Interviewer: The starting design is an antibody Fv against a restriction endonuclease from the Terrabacteria group, possibly just one domain of it.

Target: MLNLHPQNAYQFYRAFILQSSQKKAKIYKTYGFTMQGSVSSKDWEVFAAILLNDRANSMGGADLMHYEVKSAVIGGNFEYQYHRHQGLTKLANDQAVDHIFVARNEAYTQIEVWLVPRVKLQTTFDRWLPELQKNYQTADRQRFRRSVTYSFVKTQGILLLNITAGKLAYAPTSIAPMD

Starting design: VH: DVQLQESGPSLVKPSQTLSLTCSVTGDSITNRDWSWIRKFPGNRLEYMGYVDNDGDTFYNPSLKSRISITRDTSKNQYYLDLNSVTTEDTATYYCANFDLGYWGQGTLVTVSA VL: DIVLTQSPATLSVTPGNSVSLSCRASQSIRYVLHWYQQKSHESPRLLIKYANLLESGIPSRFSGSGSGTDFTLSINSVETEDFGMYFCQQSIRKNQTFGGGTKLEIK

How does it sit?

Designer: Mostly on its light chain, against a helical surface. Numbering each chain sequentially, light Arg30, Tyr31, Val32 and Tyr50 cover the target's stretch from Leu88 to Gln95. Light CDR-L3 reaches target Asn93 and the loop at Met59 and Gly60, while heavy Phe98 and Asp99 meet the target around His85 and Gln86. Every structure and outcome here is computed, with no experiment to confirm it.

Interviewer: What happens with heavy R32A plus light V32E/Y50L?

Designer: Predicted affinity decreases sharply, and the complex cannot be placed reliably. Heavy Arg32 only grazes target His85, but light Val32 and Tyr50 both rest against target Thr89, which Tyr50 also hydrogen-bonds. Adding a charge there while removing the ring and hydroxyl could be costly, though no edit can be blamed individually.

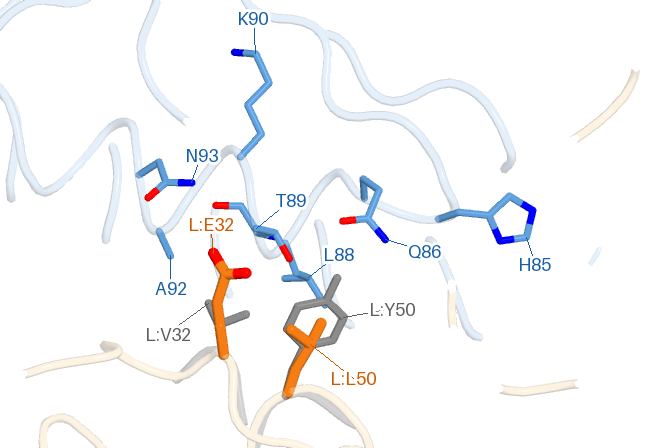
Light Y50L and V32E are overlaid on the earlier pose near target Leu88 and Thr89, with old side chains gray, new ones orange and target residues blue. The close-ups each come from a single predicted structure, whose polar contacts are dashed; the text follows the consensus of the predictions, so the two can differ.

Interviewer: And heavy D99L, in CDR-H3?

Designer: It ranks about level with the start. Aspartate hydrogen-bonds to target His85 and Gln86, whereas leucine merely brushes His85 and Thr89. Those bonds apparently contribute little overall, perhaps because water serves the same polar groups about as well. The start remains the working design.

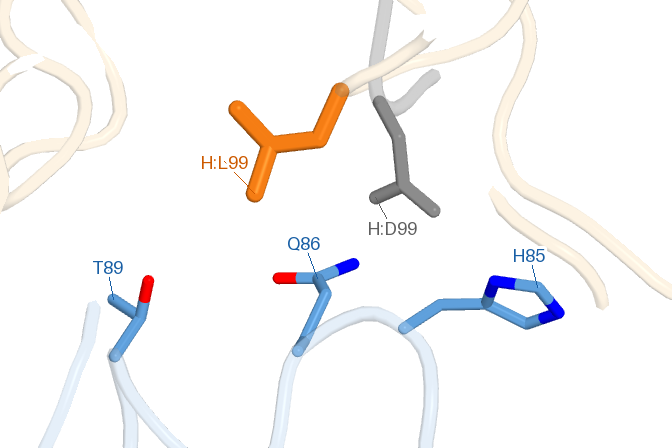
Heavy D99L is shown with target His85, Gln86 and Thr89.

Interviewer: What about light Y50N?

Designer: That is a large predicted loss, leaving no dependable binding arrangement. In CDR-L2, the tyrosine lies against target Leu88 and Thr89 and hydrogen-bonds to the latter. Asparagine can form hydrogen bonds too, but it is shorter and has no ring, so polarity alone seems insufficient. Tyr50 stays.

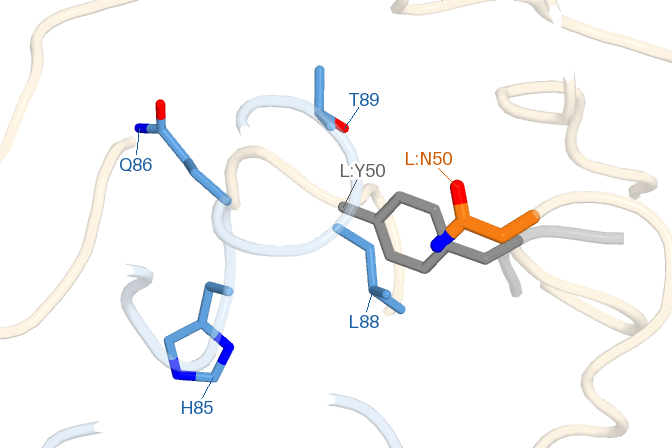
Light Y50N is shown with target His85, Gln86, Leu88 and Thr89.

Interviewer: How does light R30Y do?

Designer: It outperforms the start in silico and becomes the working design. In CDR-L1, arginine contacts target Ala92 and Gln95, with a hydrogen bond to Gln95. Tyrosine covers both, extends to Ala96 and bonds to the Gln95 backbone. A flat ring probably suits this patch because small alanine side chains let it lie close to the helix.

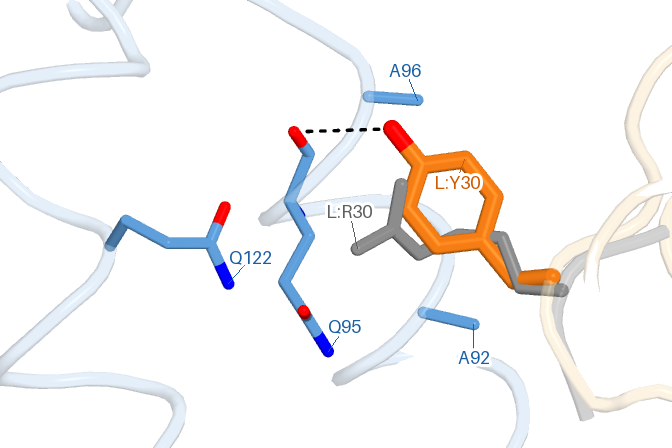
Light R30Y is shown with target Ala92, Gln95 and Ala96.

Interviewer: What comes of heavy R32L/F98L with light Y31D?

Designer: It is a far poorer predicted binder, with no trustworthy pose, and is dropped. Heavy Arg32 has just its faint contact with target His85, and heavy Phe98 leans on Gln86. Light Tyr31 nestles against target Leu88, Ala92 and Leu129 and hydrogen-bonds to the backbone at Leu88 and Ala92. A short, charged aspartate looks ill suited to that nonpolar spot, but the combination cannot establish the cause.

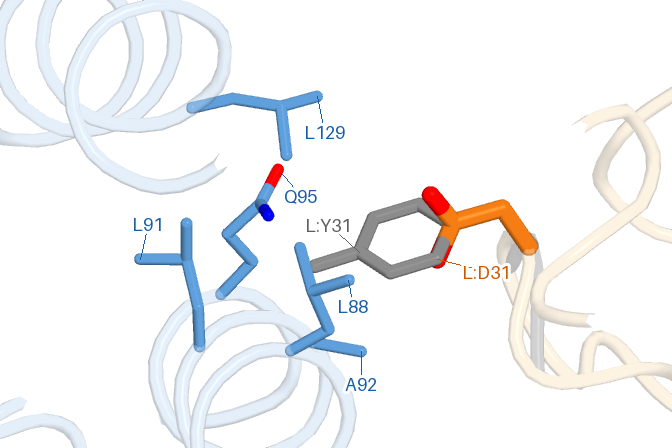
Light Y31D is overlaid on the earlier pose among target Leu88, Leu91, Ala92 and Leu129.

Interviewer: And light I92F, in CDR-L3?

Designer: Predicted affinity increases, so it joins the working design. By this stage the isoleucine only skims target Thr89, Ala92 and Asn93. Phenylalanine settles against Ala92 and Asn93, which suggests that the larger ring closes a gap over the helix.

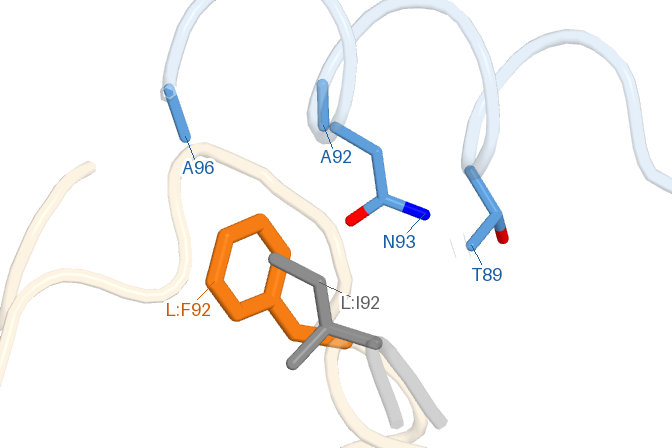
Light I92F is shown with target Thr89, Ala92, Asn93 and Ala96.

Interviewer: What about heavy F98L/D99E with light R93D?

Designer: A predicted gain, and all three are carried forward. Heavy Leu98 gives up the phenylalanine's contact with target Gln86. Heavy Asp99 by now scarcely reaches Gln86, while the longer glutamate lies against His85. Light Asp93 touches target Met59 more lightly than arginine does.

Elsewhere, heavy Phe58 picks up Met59 and light Tyr50 and Leu53 gain target Tyr136, while light Phe92 eases away from Asn93, retaining a backbone hydrogen bond. The Fv may be settling differently, and no single edit can take the credit.

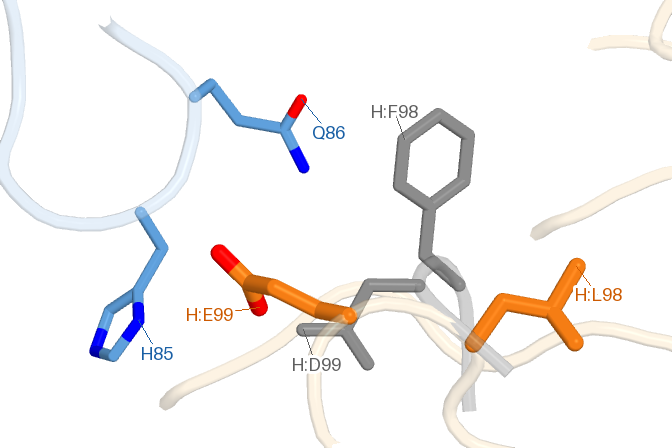
Heavy D99E and F98L are shown with target His85 and Gln86.

Interviewer: How does heavy E99R fare with light E55F/F92T?

Designer: It ranks much worse, the pose becomes uncertain, and none of it is kept. Arginine reverses the charge beside target His85, threonine removes the ring covering target Ala92, and light Glu55, marginally in contact with target Tyr136, becomes bulky and nonpolar. Any of these could contribute.

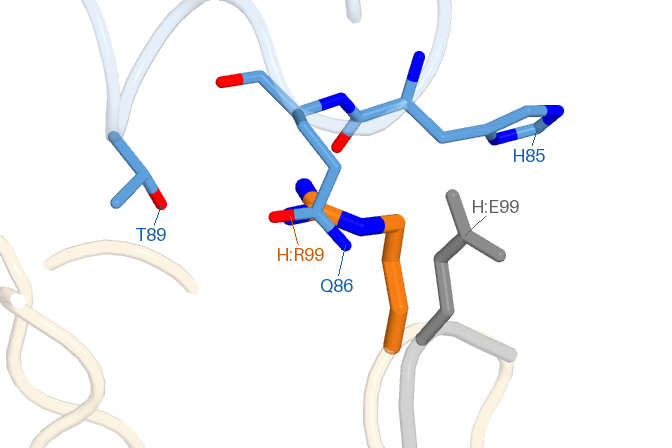
Heavy E99R is overlaid on the earlier pose near target His85, Gln86 and Thr89.

Interviewer: What if arginine returns, with light Y30R?

Designer: The variant underperforms in silico, so tyrosine stays. In the working design Tyr30 spans target Ala92, Gln95 and Ala96, and its hydrogen bond now goes to Arg118. Arginine recovers its bond to Gln95 but loses Ala96 and Arg118. That agrees with the earlier comparison, and a positive charge near Arg118 may also be unwelcome.

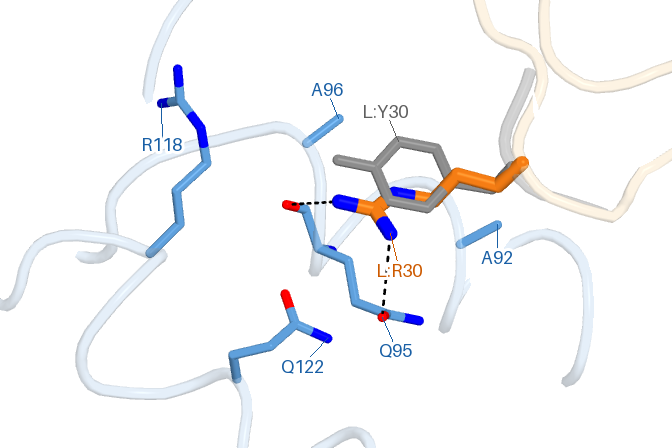
Light Y30R is shown with target Ala92, Gln95, Ala96 and Arg118.

Interviewer: And heavy N53T/D54S with light Q96R?

Designer: Predicted affinity is essentially unchanged, and the working design stands. None of these positions engages the target consistently, before or after. Light Tyr50 and Leu53 do lose target Tyr136, which hints that those contacts are dispensable.

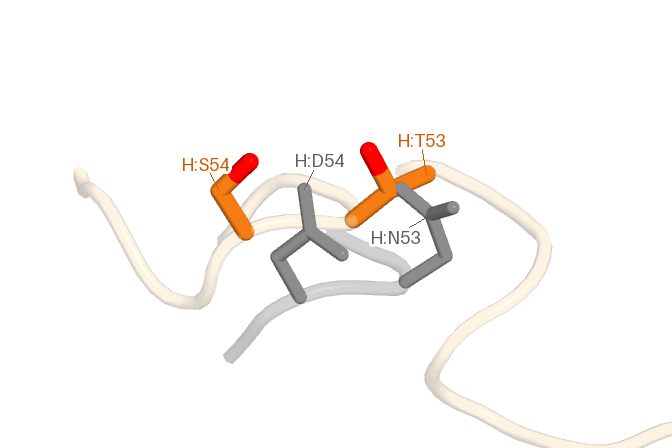
Heavy N53T and D54S are shown with no target residue close enough to draw.

Interviewer: What does heavy N53T do alone?

Designer: It ties with the working design in silico and is not adopted. Neither asparagine nor threonine at this CDR-H2 position holds any lasting contact with the target, so little effect is unsurprising.

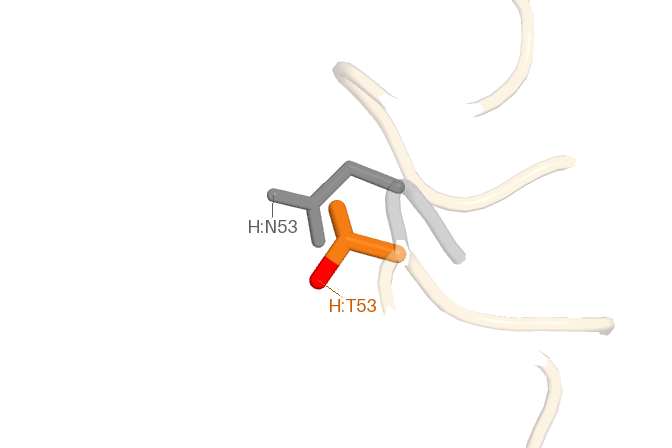
Heavy N53T is shown with no target residue near enough to appear.

Interviewer: What about light Y31A?

Designer: Predicted affinity decreases steeply, and Tyr31 is retained. Alanine loses the contacts with target Leu88, Ala92 and Leu129, along with the hydrogen bonds to the helix backbone. Heavy Pro61 gains target Met59, evidently without compensating. This isolated edit points to Tyr31 as an anchor, its ring covering nonpolar surface while its hydroxyl presumably secures it.

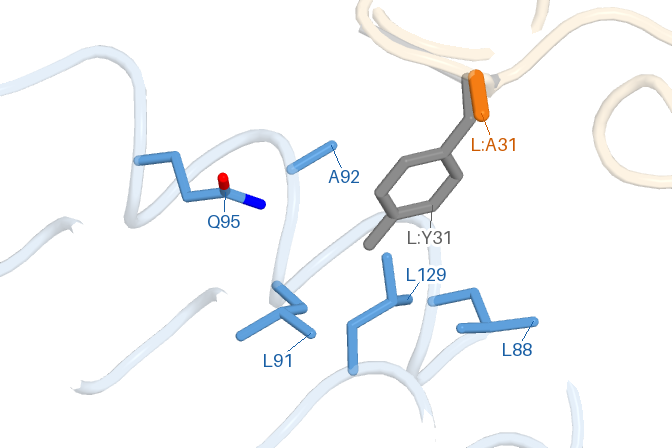
Light Y31A is shown among target Leu88, Leu91, Ala92 and Leu129.

Interviewer: And light Y30T?

Designer: It ranks far worse and is set aside. Threonine keeps only target Ala92, losing Gln95, Ala96 and the bond to Arg118, and light Leu53 also slips off target Gln137. Threonine has a hydroxyl but little reach. Length seems to matter here, since the long arginine costs less.

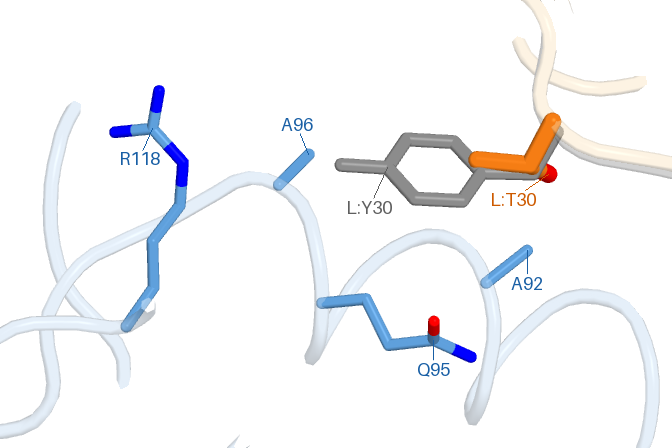
Light Y30T is shown with target Ala92, Gln95, Ala96 and Arg118.

Interviewer: How does light K94I compare?

Designer: It is a poorer predicted binder, so lysine remains. Lys94 runs along target Met59 and Gly60, with a hydrogen bond between its backbone and that of Met59. Isoleucine retains contact with Met59 but loses Gly60 and the bond, although light Phe92 gains target Ala96. Branching close to the backbone may keep the two loops from aligning.

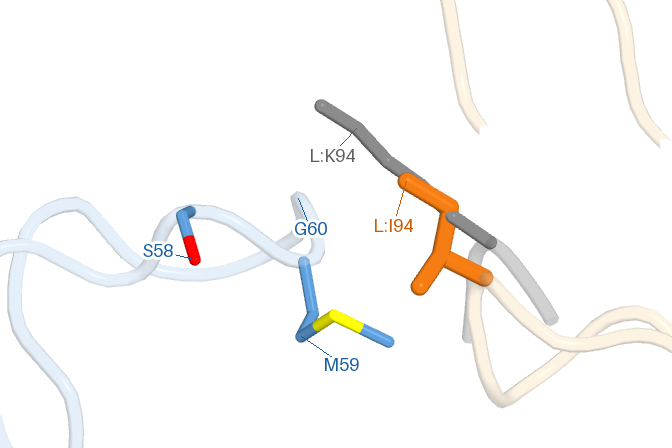
Light K94I is shown with target Ser58, Met59 and Gly60.

Interviewer: And heavy F58L?

Designer: There is no appreciable predicted gain or loss, and Phe58 stays. Both side chains sit against target Met59 from CDR-H2. The flexible, nonpolar methionine seems to accept an aliphatic neighbor as readily as an aromatic one.

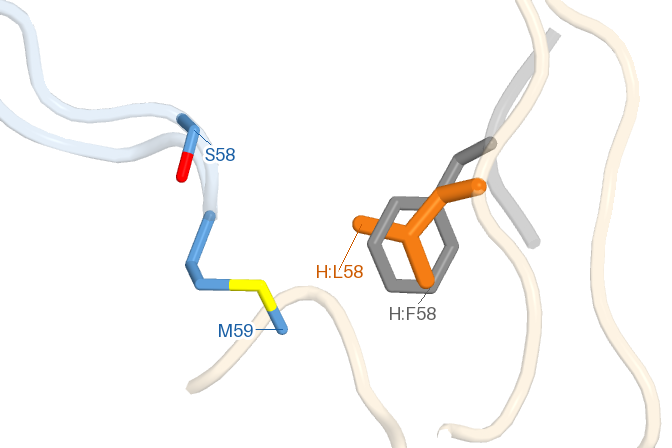
Heavy F58L is shown with target Ser58 and Met59.

Interviewer: What happens with light Y30M/Y31V/K49L?

Designer: It underperforms badly in silico, with no convincing placement on the target. Both CDR-L1 tyrosines give way to side chains without a ring or hydroxyl, while framework Lys49, which only grazes target Tyr136, becomes leucine. The loss fits the single edits at light positions 30 and 31, though the shares cannot be separated.

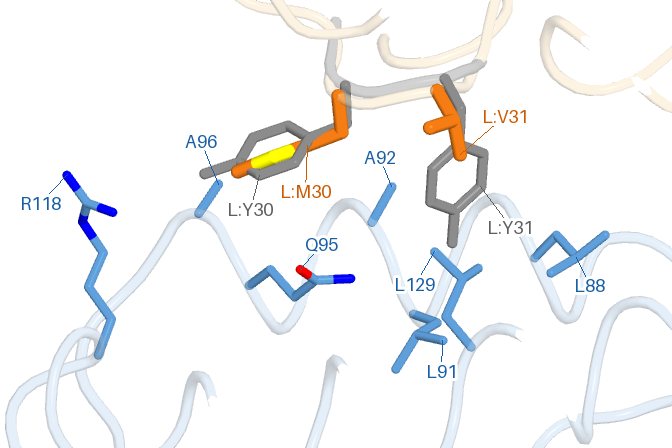
Light Y30M and Y31V are shown near target Leu88, Ala92, Gln95, Arg118 and Leu129.

Interviewer: Which design comes out best overall?

Designer: The one carrying heavy F98L/D99E and light R30Y/I92F/R93D. It ranks far better than the start, and its predicted interface is confident.

Final design: VH: DVQLQESGPSLVKPSQTLSLTCSVTGDSITNRDWSWIRKFPGNRLEYMGYVDNDGDTFYNPSLKSRISITRDTSKNQYYLDLNSVTTEDTATYYCANLELGYWGQGTLVTVSA VL: DIVLTQSPATLSVTPGNSVSLSCRASQSIYYVLHWYQQKSHESPRLLIKYANLLESGIPSRFSGSGSGTDFTLSINSVETEDFGMYFCQQSFDKNQTFGGGTKLEIK

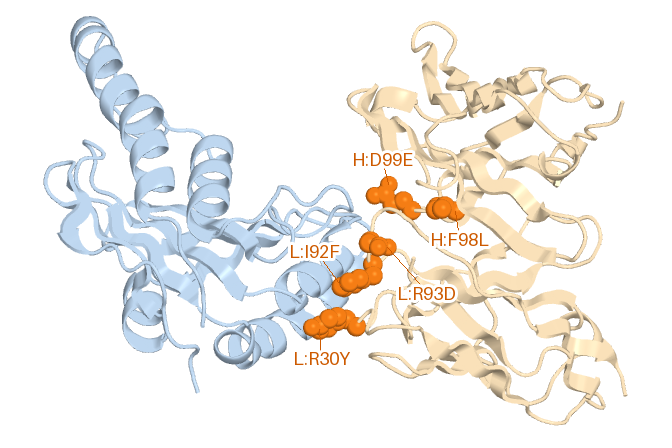
The whole final complex is shown with the target pale blue, the binder pale orange and side chains that differ from the start as orange spheres.

Interviewer: So what does this target want from a binder?

Designer: The predictions favor aromatic side chains over the target's helical stretch from Leu88 to Ala96. Light Tyr31 fills the spot between Leu88, Ala92 and Leu129, and light Tyr50 covers Leu88 and Thr89, with light Val32 alongside. Light Tyr30 spans Ala92 to Ala96 and reaches Arg118, while light Phe92 adds cover over Ala92. The tyrosines all combine close contact with hydrogen bonding.

At the target's Met59 loop, the predictions favor light Lys94 with its backbone hydrogen bond, and accept either phenylalanine or leucine at heavy position 58. Heavy Glu99 and Leu100 flank target His85, although the glutamate's own benefit is never isolated. The tested edits at heavy positions 53 and 54 and light position 96, away from the target, make little predicted difference.

What the predictions disfavor is shortening light Tyr30, Tyr31 or Tyr50, even to a polar residue, returning arginine to light position 30, or placing the branched isoleucine at light position 94.